Researcher: The target is a bacterial DUF736 domain-containing protein: MANIGTFTAQNNGFTGTVRTLTLNVKARFIPCDKSSEHAPDFRIQTLGGYDIGAAWQKISQAERPYLSVTLDDPSFPATLYARLIEEENGKHQLIWSRSKPSA

The starting nanobody, numbered sequentially along its chain, is: EVQLVESGGGLVQPGGSLTLSCAASGSTISNYILAWYRQAPGKKRELVAGIYSSGIPFYMDSVKGRFTISRDNAKNSVYLQMNSLRAEDTAVYYCAAYRSSSDDEKYWGQGTLVTVSS

Co-folded model of the target and the binder:
């Protein structure tokens, strides 16, 4: 697992940067009104409005809340799976993992 | 150490409203994630709503639009405003606090019963 971003709260969502060896983009988590159980709680866009992912509110086995995140784009070799977790001082960290989480 | 005490539960008719409160003591809650869970008879405890230390709320689908979570760090408290109550909202409601950067510190209240019945 690796930290690929730091996000802070803005406008009822989150704003931050996704950074990997090949990515360095500013992004926003934008709240969505769910229309179904499978619909995301957040859409993830670059600052220019390009959709790059989505997030779902989940609870861990330890009964802790987190956002389950997918990032995807035609230029990616595979979907990036991550969790957004709150850390100290209101910072939220985007933690990448190789395995896809349960939907 | 955080100690949590819920209050505000009771009997209410369908369509009614109720405000739950959770008062914390022992430590300030300003850097905690706060949440409400509920457990109906014969069911697993489930998340209802939560609020990050940053103030961003989140809701499960079953309560979105009807329930509102808020926090007041100055009063060391978290609230759940419940509107348009339904029979399926009947449960014991628990307040929980987690320090997101802590290893295993999780705190739960004792619960407050909400009964929605005519």
């Amino acid at each position: 697992m690796a930290n690929i971003g730091t996000f802070t709260a803005q406008n009822n969502g989150f704003t931050g940067t996704v950074r990997t060896l090949t990515l360095n983009v500013k992004a926003r988590f934008i709240p969505c009104d769910k229309s179904s159980e499978h619909a995301p709680d957040f859409r993830i866009q670059t600052l220019g409005g390009y959709d790059i992912g989505a997030a779902w509110q989940k609870i861990s086995q330890a009964e802790r809340p987190y956002l389950s995140v997918t990032l995807d784009d035609p230029s990616f070799p595979a979907t990036l799976y991550a969790r957004l977790i709150e850390e100290e001082n209101g910072k939220h960290q985007l933690i990448w993992s190789r395995s896809k989480p349960s939907a | 150490e955080v100690q949590l005490v819920e209050s505000g539960g009771g009997l209410v008719q369908p369509g009614g409203s109720l405000t739950l409160s959770c008062a914390a003591s022992g430590s300030t809650i300003s850097n905690y994630i706060l949440a409400w869970y509920r457990q109906a008879p014969g069911k697993k405890r489930e998340l209802v709503a939560g609020i990050y230390s940053s103030g961003i709320p989140f809701y499960m689908d079953s309560v979105k639009g009807r329930f509102t979570i808020s926090r007041d760090n100055a009063k060391n408290s978290v609230y759940l405003q419940m509107n348009s109550l339904r029979a399926e909202d009947t449960a014991v409601y628990y307040c929980a606090a987690y320090r997101s950067s802590s290893d295993d510190e999780k705190y739960w209240g004792q619960g407050t019963l909400v009964t929605v019945s005519s």

Modeller: Every structure and binding effect here is computed rather than measured.

Researcher: What does the mutation S101N do in the binder's CDR3?

Modeller: It is about level by the score, so it is not kept. Serine only grazes target E86 and E87, while asparagine rests against E87. Losses elsewhere, including the salt bridge from binder R45 to target E63, may offset that gain.

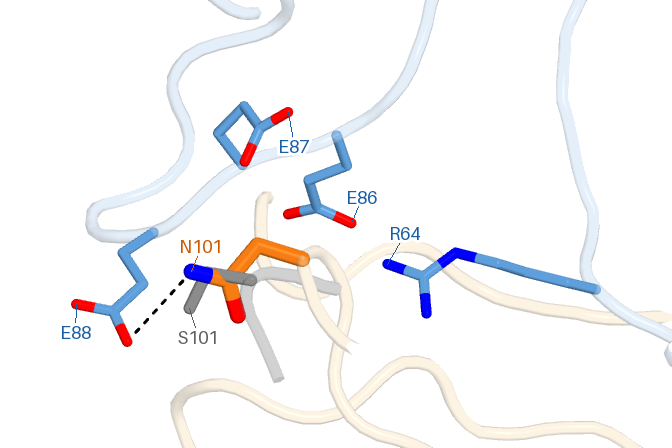
S101N near target R64, E86, E87 and E88, with the old side chain gray, the new one orange and target residues blue. Here and below, any dashes link polar atoms that lie close in one sampled model; the text follows the consensus of the predictions, so the two can differ.

Researcher: And S53H, in CDR2?

Modeller: That is inferior by the score. Serine hydrogen-bonds to target E86 through both backbone and side chain. The histidine variant cannot be placed reliably, so I can only infer that the hydroxyl's bond to the carboxylate matters.

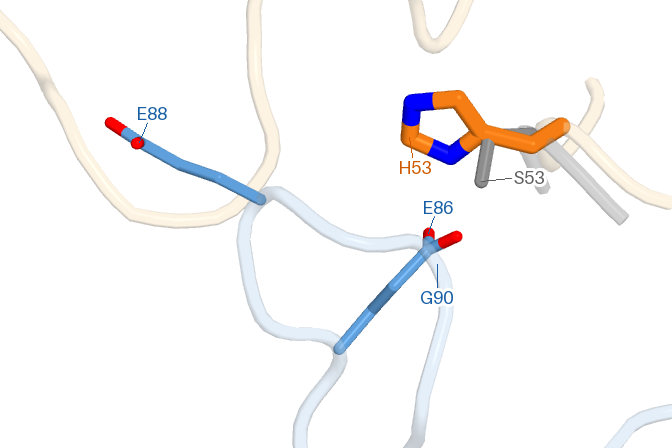
S53H beside target E86, E88 and G90.

Researcher: How does N31R fare in CDR1?

Modeller: By the score it is roughly unchanged, and the parent sequence stays. Asparagine has no lasting target contact, whereas arginine reaches a hydrogen bond with target N89. Such a peripheral bond may gain little over bonding to water.

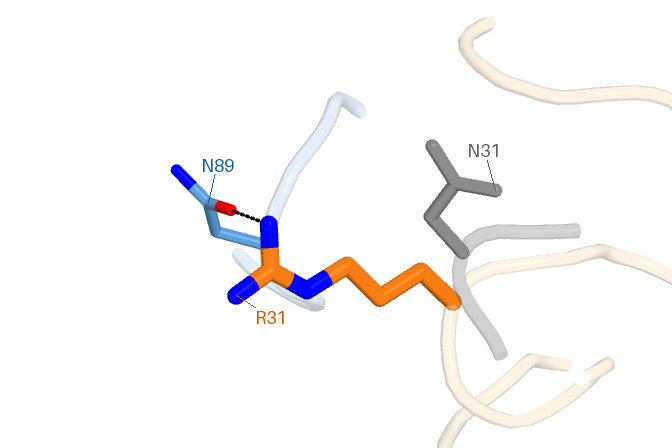
N31R with target N89.

Researcher: What about Y52K in CDR2?

Modeller: Lysine is inferior by the score. Tyrosine lies against target F14, E86 and H92 and hydrogen-bonds to Q57. No dependable binding arrangement emerges with lysine, whose flexible, charged chain is probably a poor substitute for that broad ring.

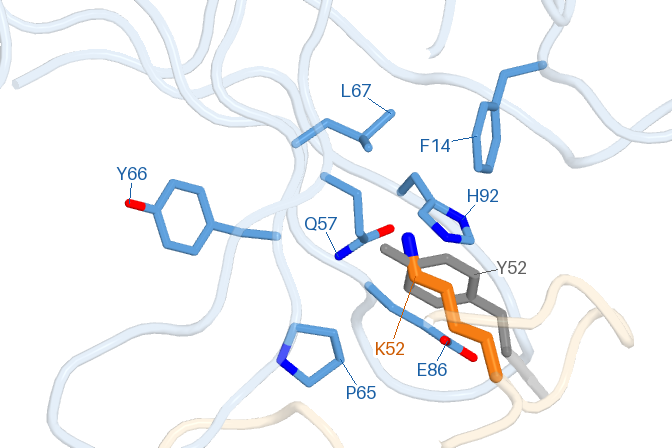
Y52K among target F14, Q57, E86 and H92.

Researcher: And F58H, in the same loop?

Modeller: It is far inferior by the score. Phenylalanine sits on target Q57 and P65. The variant's placement is uncertain, but aromatic rings pack well on proline, and the smaller, more polar histidine plausibly does so less well.

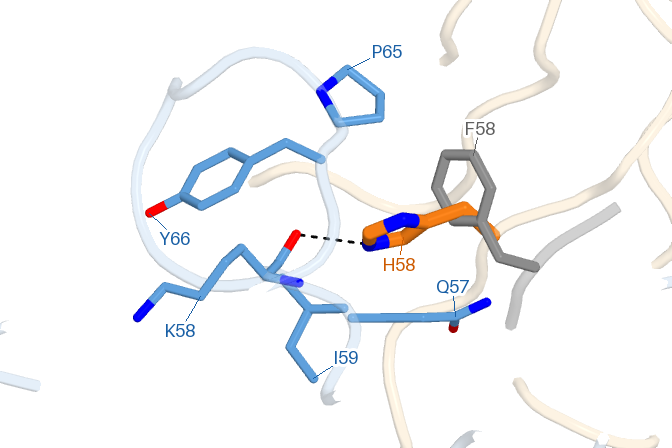
F58H near target Q57, I59 and P65.

Researcher: What happens with R99S in CDR3?

Modeller: It about ties by the score and is not adopted. Arginine only brushes target R64, and serine bonds to it through the backbone. Neither side chain appears to contribute much.

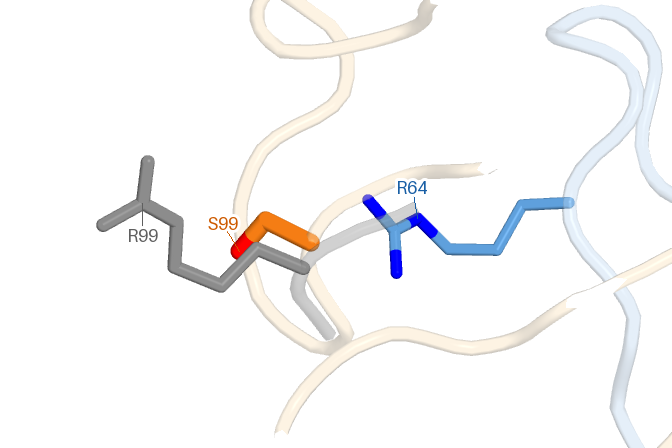
R99S beside target R64.

Researcher: And its neighbour, S100D?

Modeller: By the score, that is far inferior. Serine nestles against target E86 and hydrogen-bonds to the backbone of E86 and E87. Aspartate yields no trustworthy complex, and repulsion from those glutamates is a likely cause.

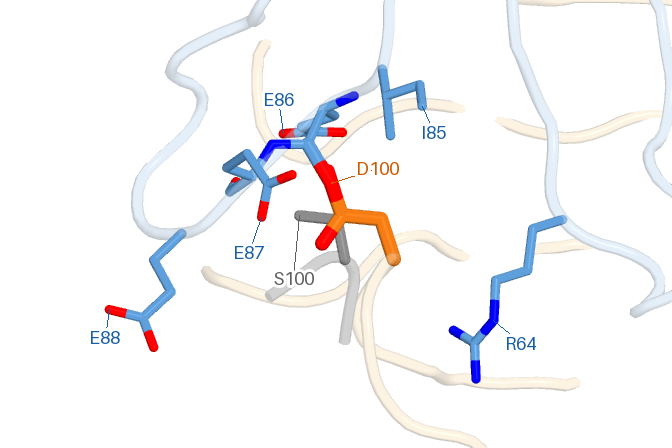
S100D near target R64, E86, E87 and E88.

Researcher: What does S54I do in CDR2?

Modeller: It too is far inferior by the score. Serine makes only glancing contact with target A9, E86 and H92, which hardly explains so large a drop. Branched isoleucine may lack room, though its position is unresolved.

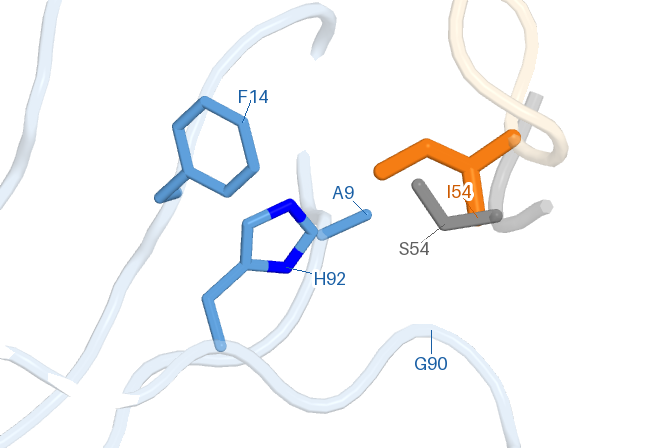
S54I with target A9, F14, G90 and H92.

Researcher: How does Y52H compare with the parent sequence?

Modeller: Histidine is inferior by the score and leaves the docking uncertain. Taken with lysine, this suggests that the patch around target F14 prefers tyrosine's larger ring, perhaps also its hydroxyl.

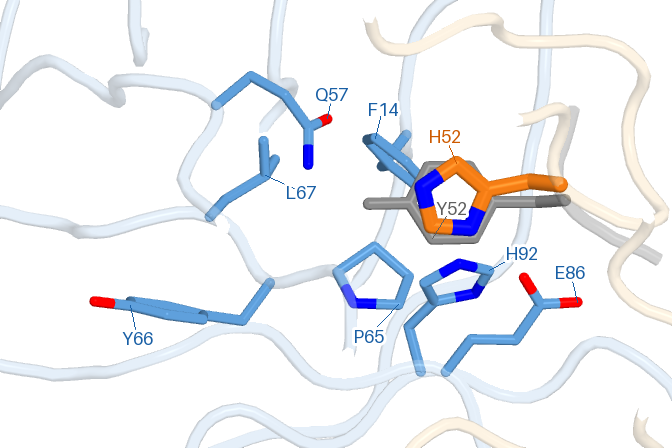
Y52H among target F14, Q57, E86 and H92.

Researcher: And I56S, also in CDR2?

Modeller: The mutation is inferior by the score. Isoleucine covers target A9, N12 and F14. Serine gives no reliable geometry, presumably because it offers too little nonpolar surface for that patch.

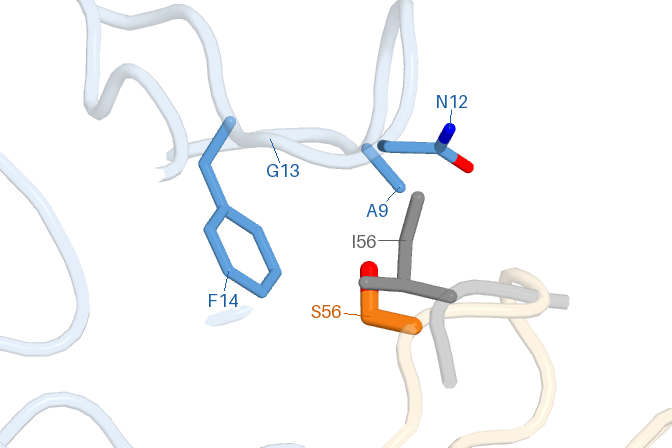
I56S near target A9, N12 and F14.

Researcher: What comes of S101Y in CDR3?

Modeller: It is superior by the score and becomes the parent sequence. Where serine only skims the target, tyrosine packs against target R64, P65, Y66 and I85 and hydrogen-bonds to R83, while its backbone bonds to R64 and the backbone of E86. Binder S100 shifts its contacts from target E86 toward E87. The ring seems to fill a surface that serine and asparagine leave unused.

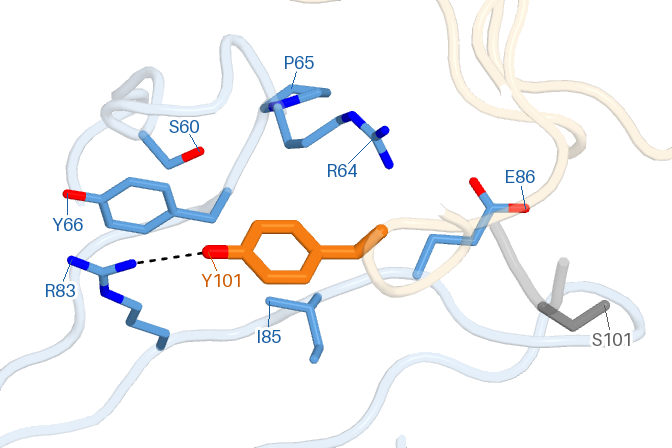
S101Y with target R64, P65, Y66, R83 and I85, the old binder overlaid on the new pose.

Researcher: From that parent sequence, what about Y101M?

Modeller: Methionine is inferior by the score. It preserves the packing on target R64, P65, Y66 and I85 but loses the hydrogen bonds to R64, R83 and E86. Hydrophobic bulk alone apparently cannot replace tyrosine.

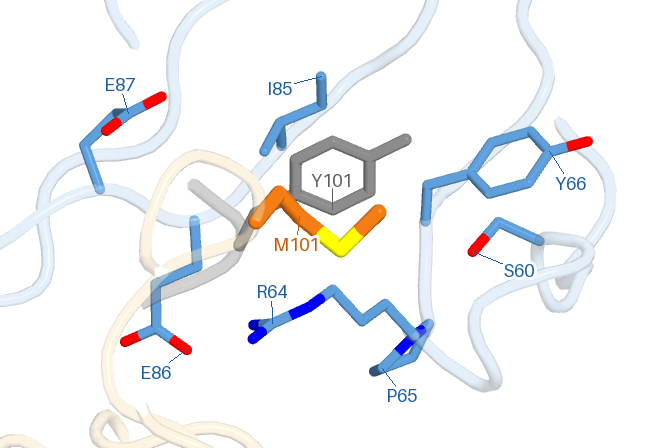
Y101M among target R64, P65, Y66 and I85.

Researcher: And D103S, further along CDR3?

Modeller: This one is superior by the score and is carried forward. Both residues bond to target R64 through the backbone, but binder S102 now gains a backbone hydrogen bond to target E87, and binder W108 meets target E63. Removing a negative charge may help the loop settle by this glutamate-rich surface.

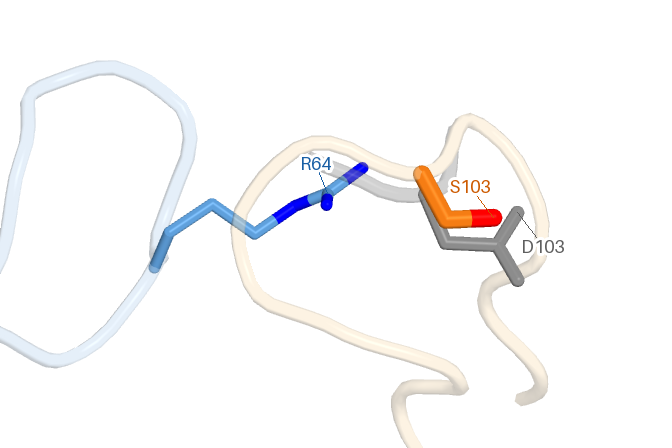
D103S beside target R64.

Researcher: With S103 in place, what does the reversion Y101S do?

Modeller: Reverting is inferior by the score. Serine retains the backbone bond to target R64 but gives up the ring's packing and the bonds to R83 and E86. Binder S100 and S102 also lose bonds to target E87, suggesting that tyrosine positions the surrounding loop.

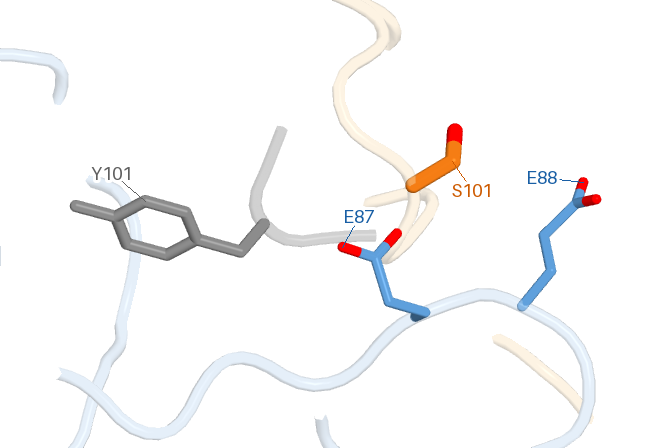
Y101S near target E87 and E88, the old binder overlaid on the new pose.

Researcher: How about I33N in CDR1?

Modeller: By the score it is far inferior. Isoleucine leans on target E86, and with asparagine the binding mode is unclear. That contact alone scarcely accounts for the loss; isoleucine might also support the binder's neighbouring loops.

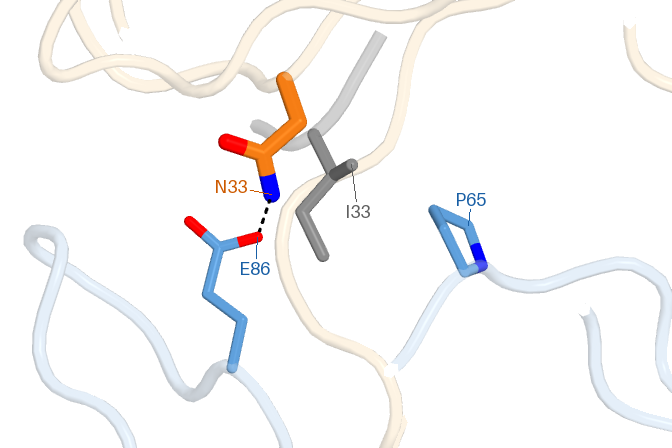
I33N with target P65 and E86.

Researcher: What does K106I do in CDR3?

Modeller: It is superior by the score and joins the parent sequence. Lysine forms a salt bridge with target E63 and bonds to the backbone of A62 and E63, but sits near the positive R64. Isoleucine packs on R64 instead, and binder framework residue L47 gains contacts with target E63, R64 and P65. Less repulsion and more packing seem to outweigh the lost salt bridges, which include those of binder R45 and D61.

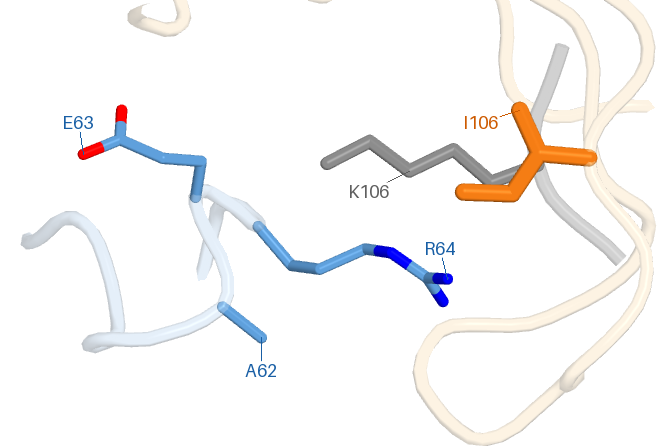
K106I beside target A62, E63 and R64.

Researcher: And S53Y, back in CDR2?

Modeller: Tyrosine here is inferior by the score. It keeps the backbone bond to target E86 and adds packing on E86, N89 and G90, but serine's side-chain bond is gone. As with histidine, losing that small, well-placed donor is the likely cost.

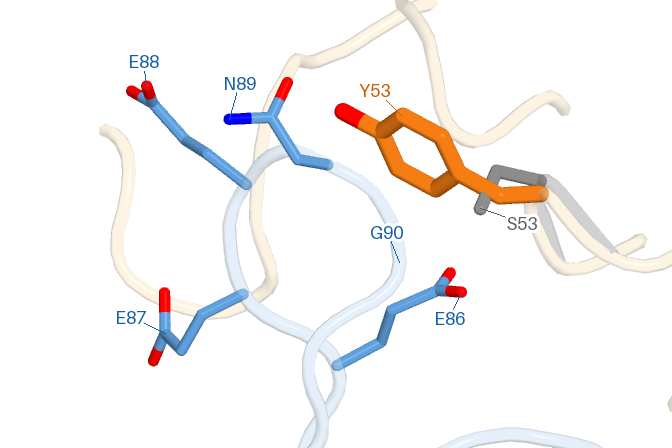
S53Y near target E86, N89 and G90.

Researcher: How does the Y101Q trial turn out?

Modeller: It is inferior by the score. Glutamine makes hydrogen bonds with target R64, P65 and E86 and touches I85 and E86, but lacks tyrosine's bond to R83 and its packing on S60, R64, P65 and Y66. The site appears to favor a broad ring and a polar tip together.

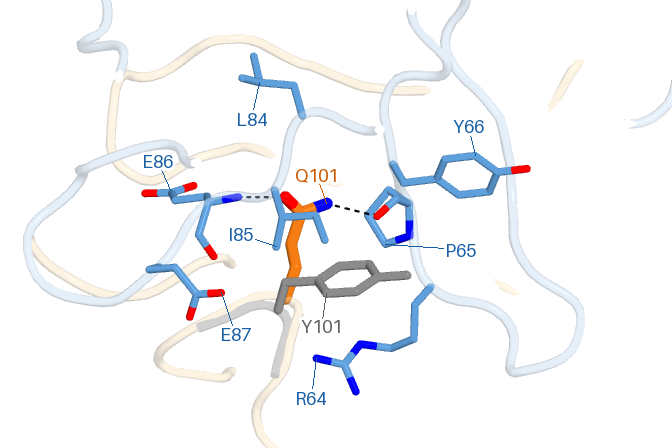
Y101Q among target R64, P65, Y66, I85 and E86.

Researcher: And I56P in CDR2?

Modeller: Proline is inferior by the score. Isoleucine spans target N12, G13 and F14, whereas proline reaches only F14. Like serine, it is probably too short to cover the patch.

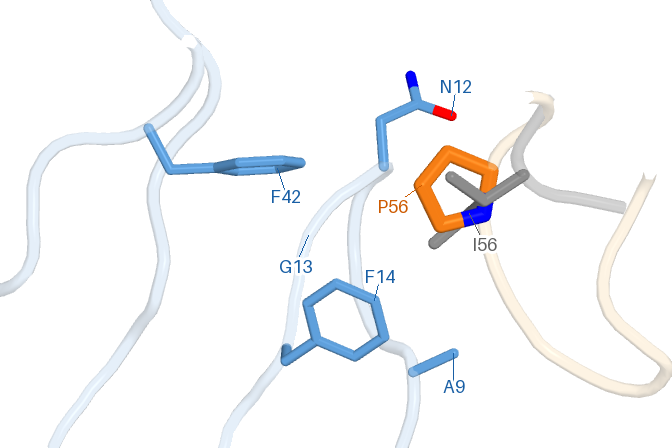
I56P near target N12, G13 and F14.

Researcher: Which design is best overall?

Modeller: The one carrying S101Y, D103S and K106I. It is far superior to the start by the score, though confidence in its predicted interface is moderate. Its sequence is: EVQLVESGGGLVQPGGSLTLSCAASGSTISNYILAWYRQAPGKKRELVAGIYSSGIPFYMDSVKGRFTISRDNAKNSVYLQMNSLRAEDTAVYYCAAYRSYSSDEIYWGQGTLVTVSS

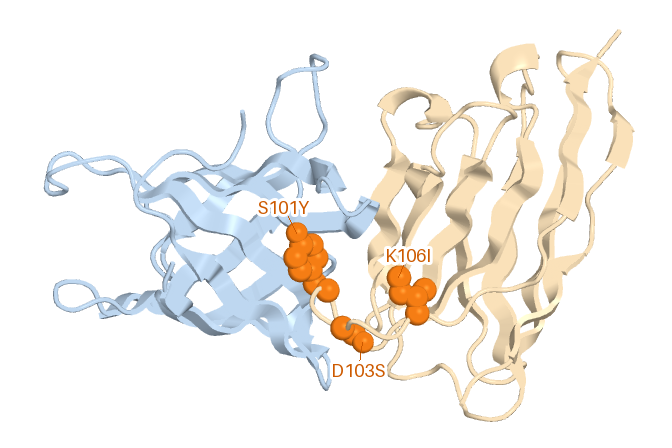
The final complex, with the target pale blue, the binder pale orange and the side chains changed by S101Y, D103S and K106I as orange spheres.

Researcher: What does this target want from a binder?

Modeller: In CDR3, the predictions favor tyrosine at 101, covering target R64, P65, Y66 and I85 while bonding to R83. Around it they favor small, neutral serines at binder 100 and 103, and nonpolar isoleucine at 106 against target R64.

In the other loops, they favor aromatic binder Y52 on target F14 and E86, and binder F58 on target Q57 and P65. Binder I56 supplies hydrophobic reach across target N12 to F14, while target E86 takes packing from binder I33 and hydrogen bonds from binder S53.

They argue against acidic side chains at binder 100 and 103, bulk at 53 and 54, and polar replacements at 33, 56 and 58. Extra contacts, such as the hydrogen bond from binder R31, do not necessarily improve predicted binding.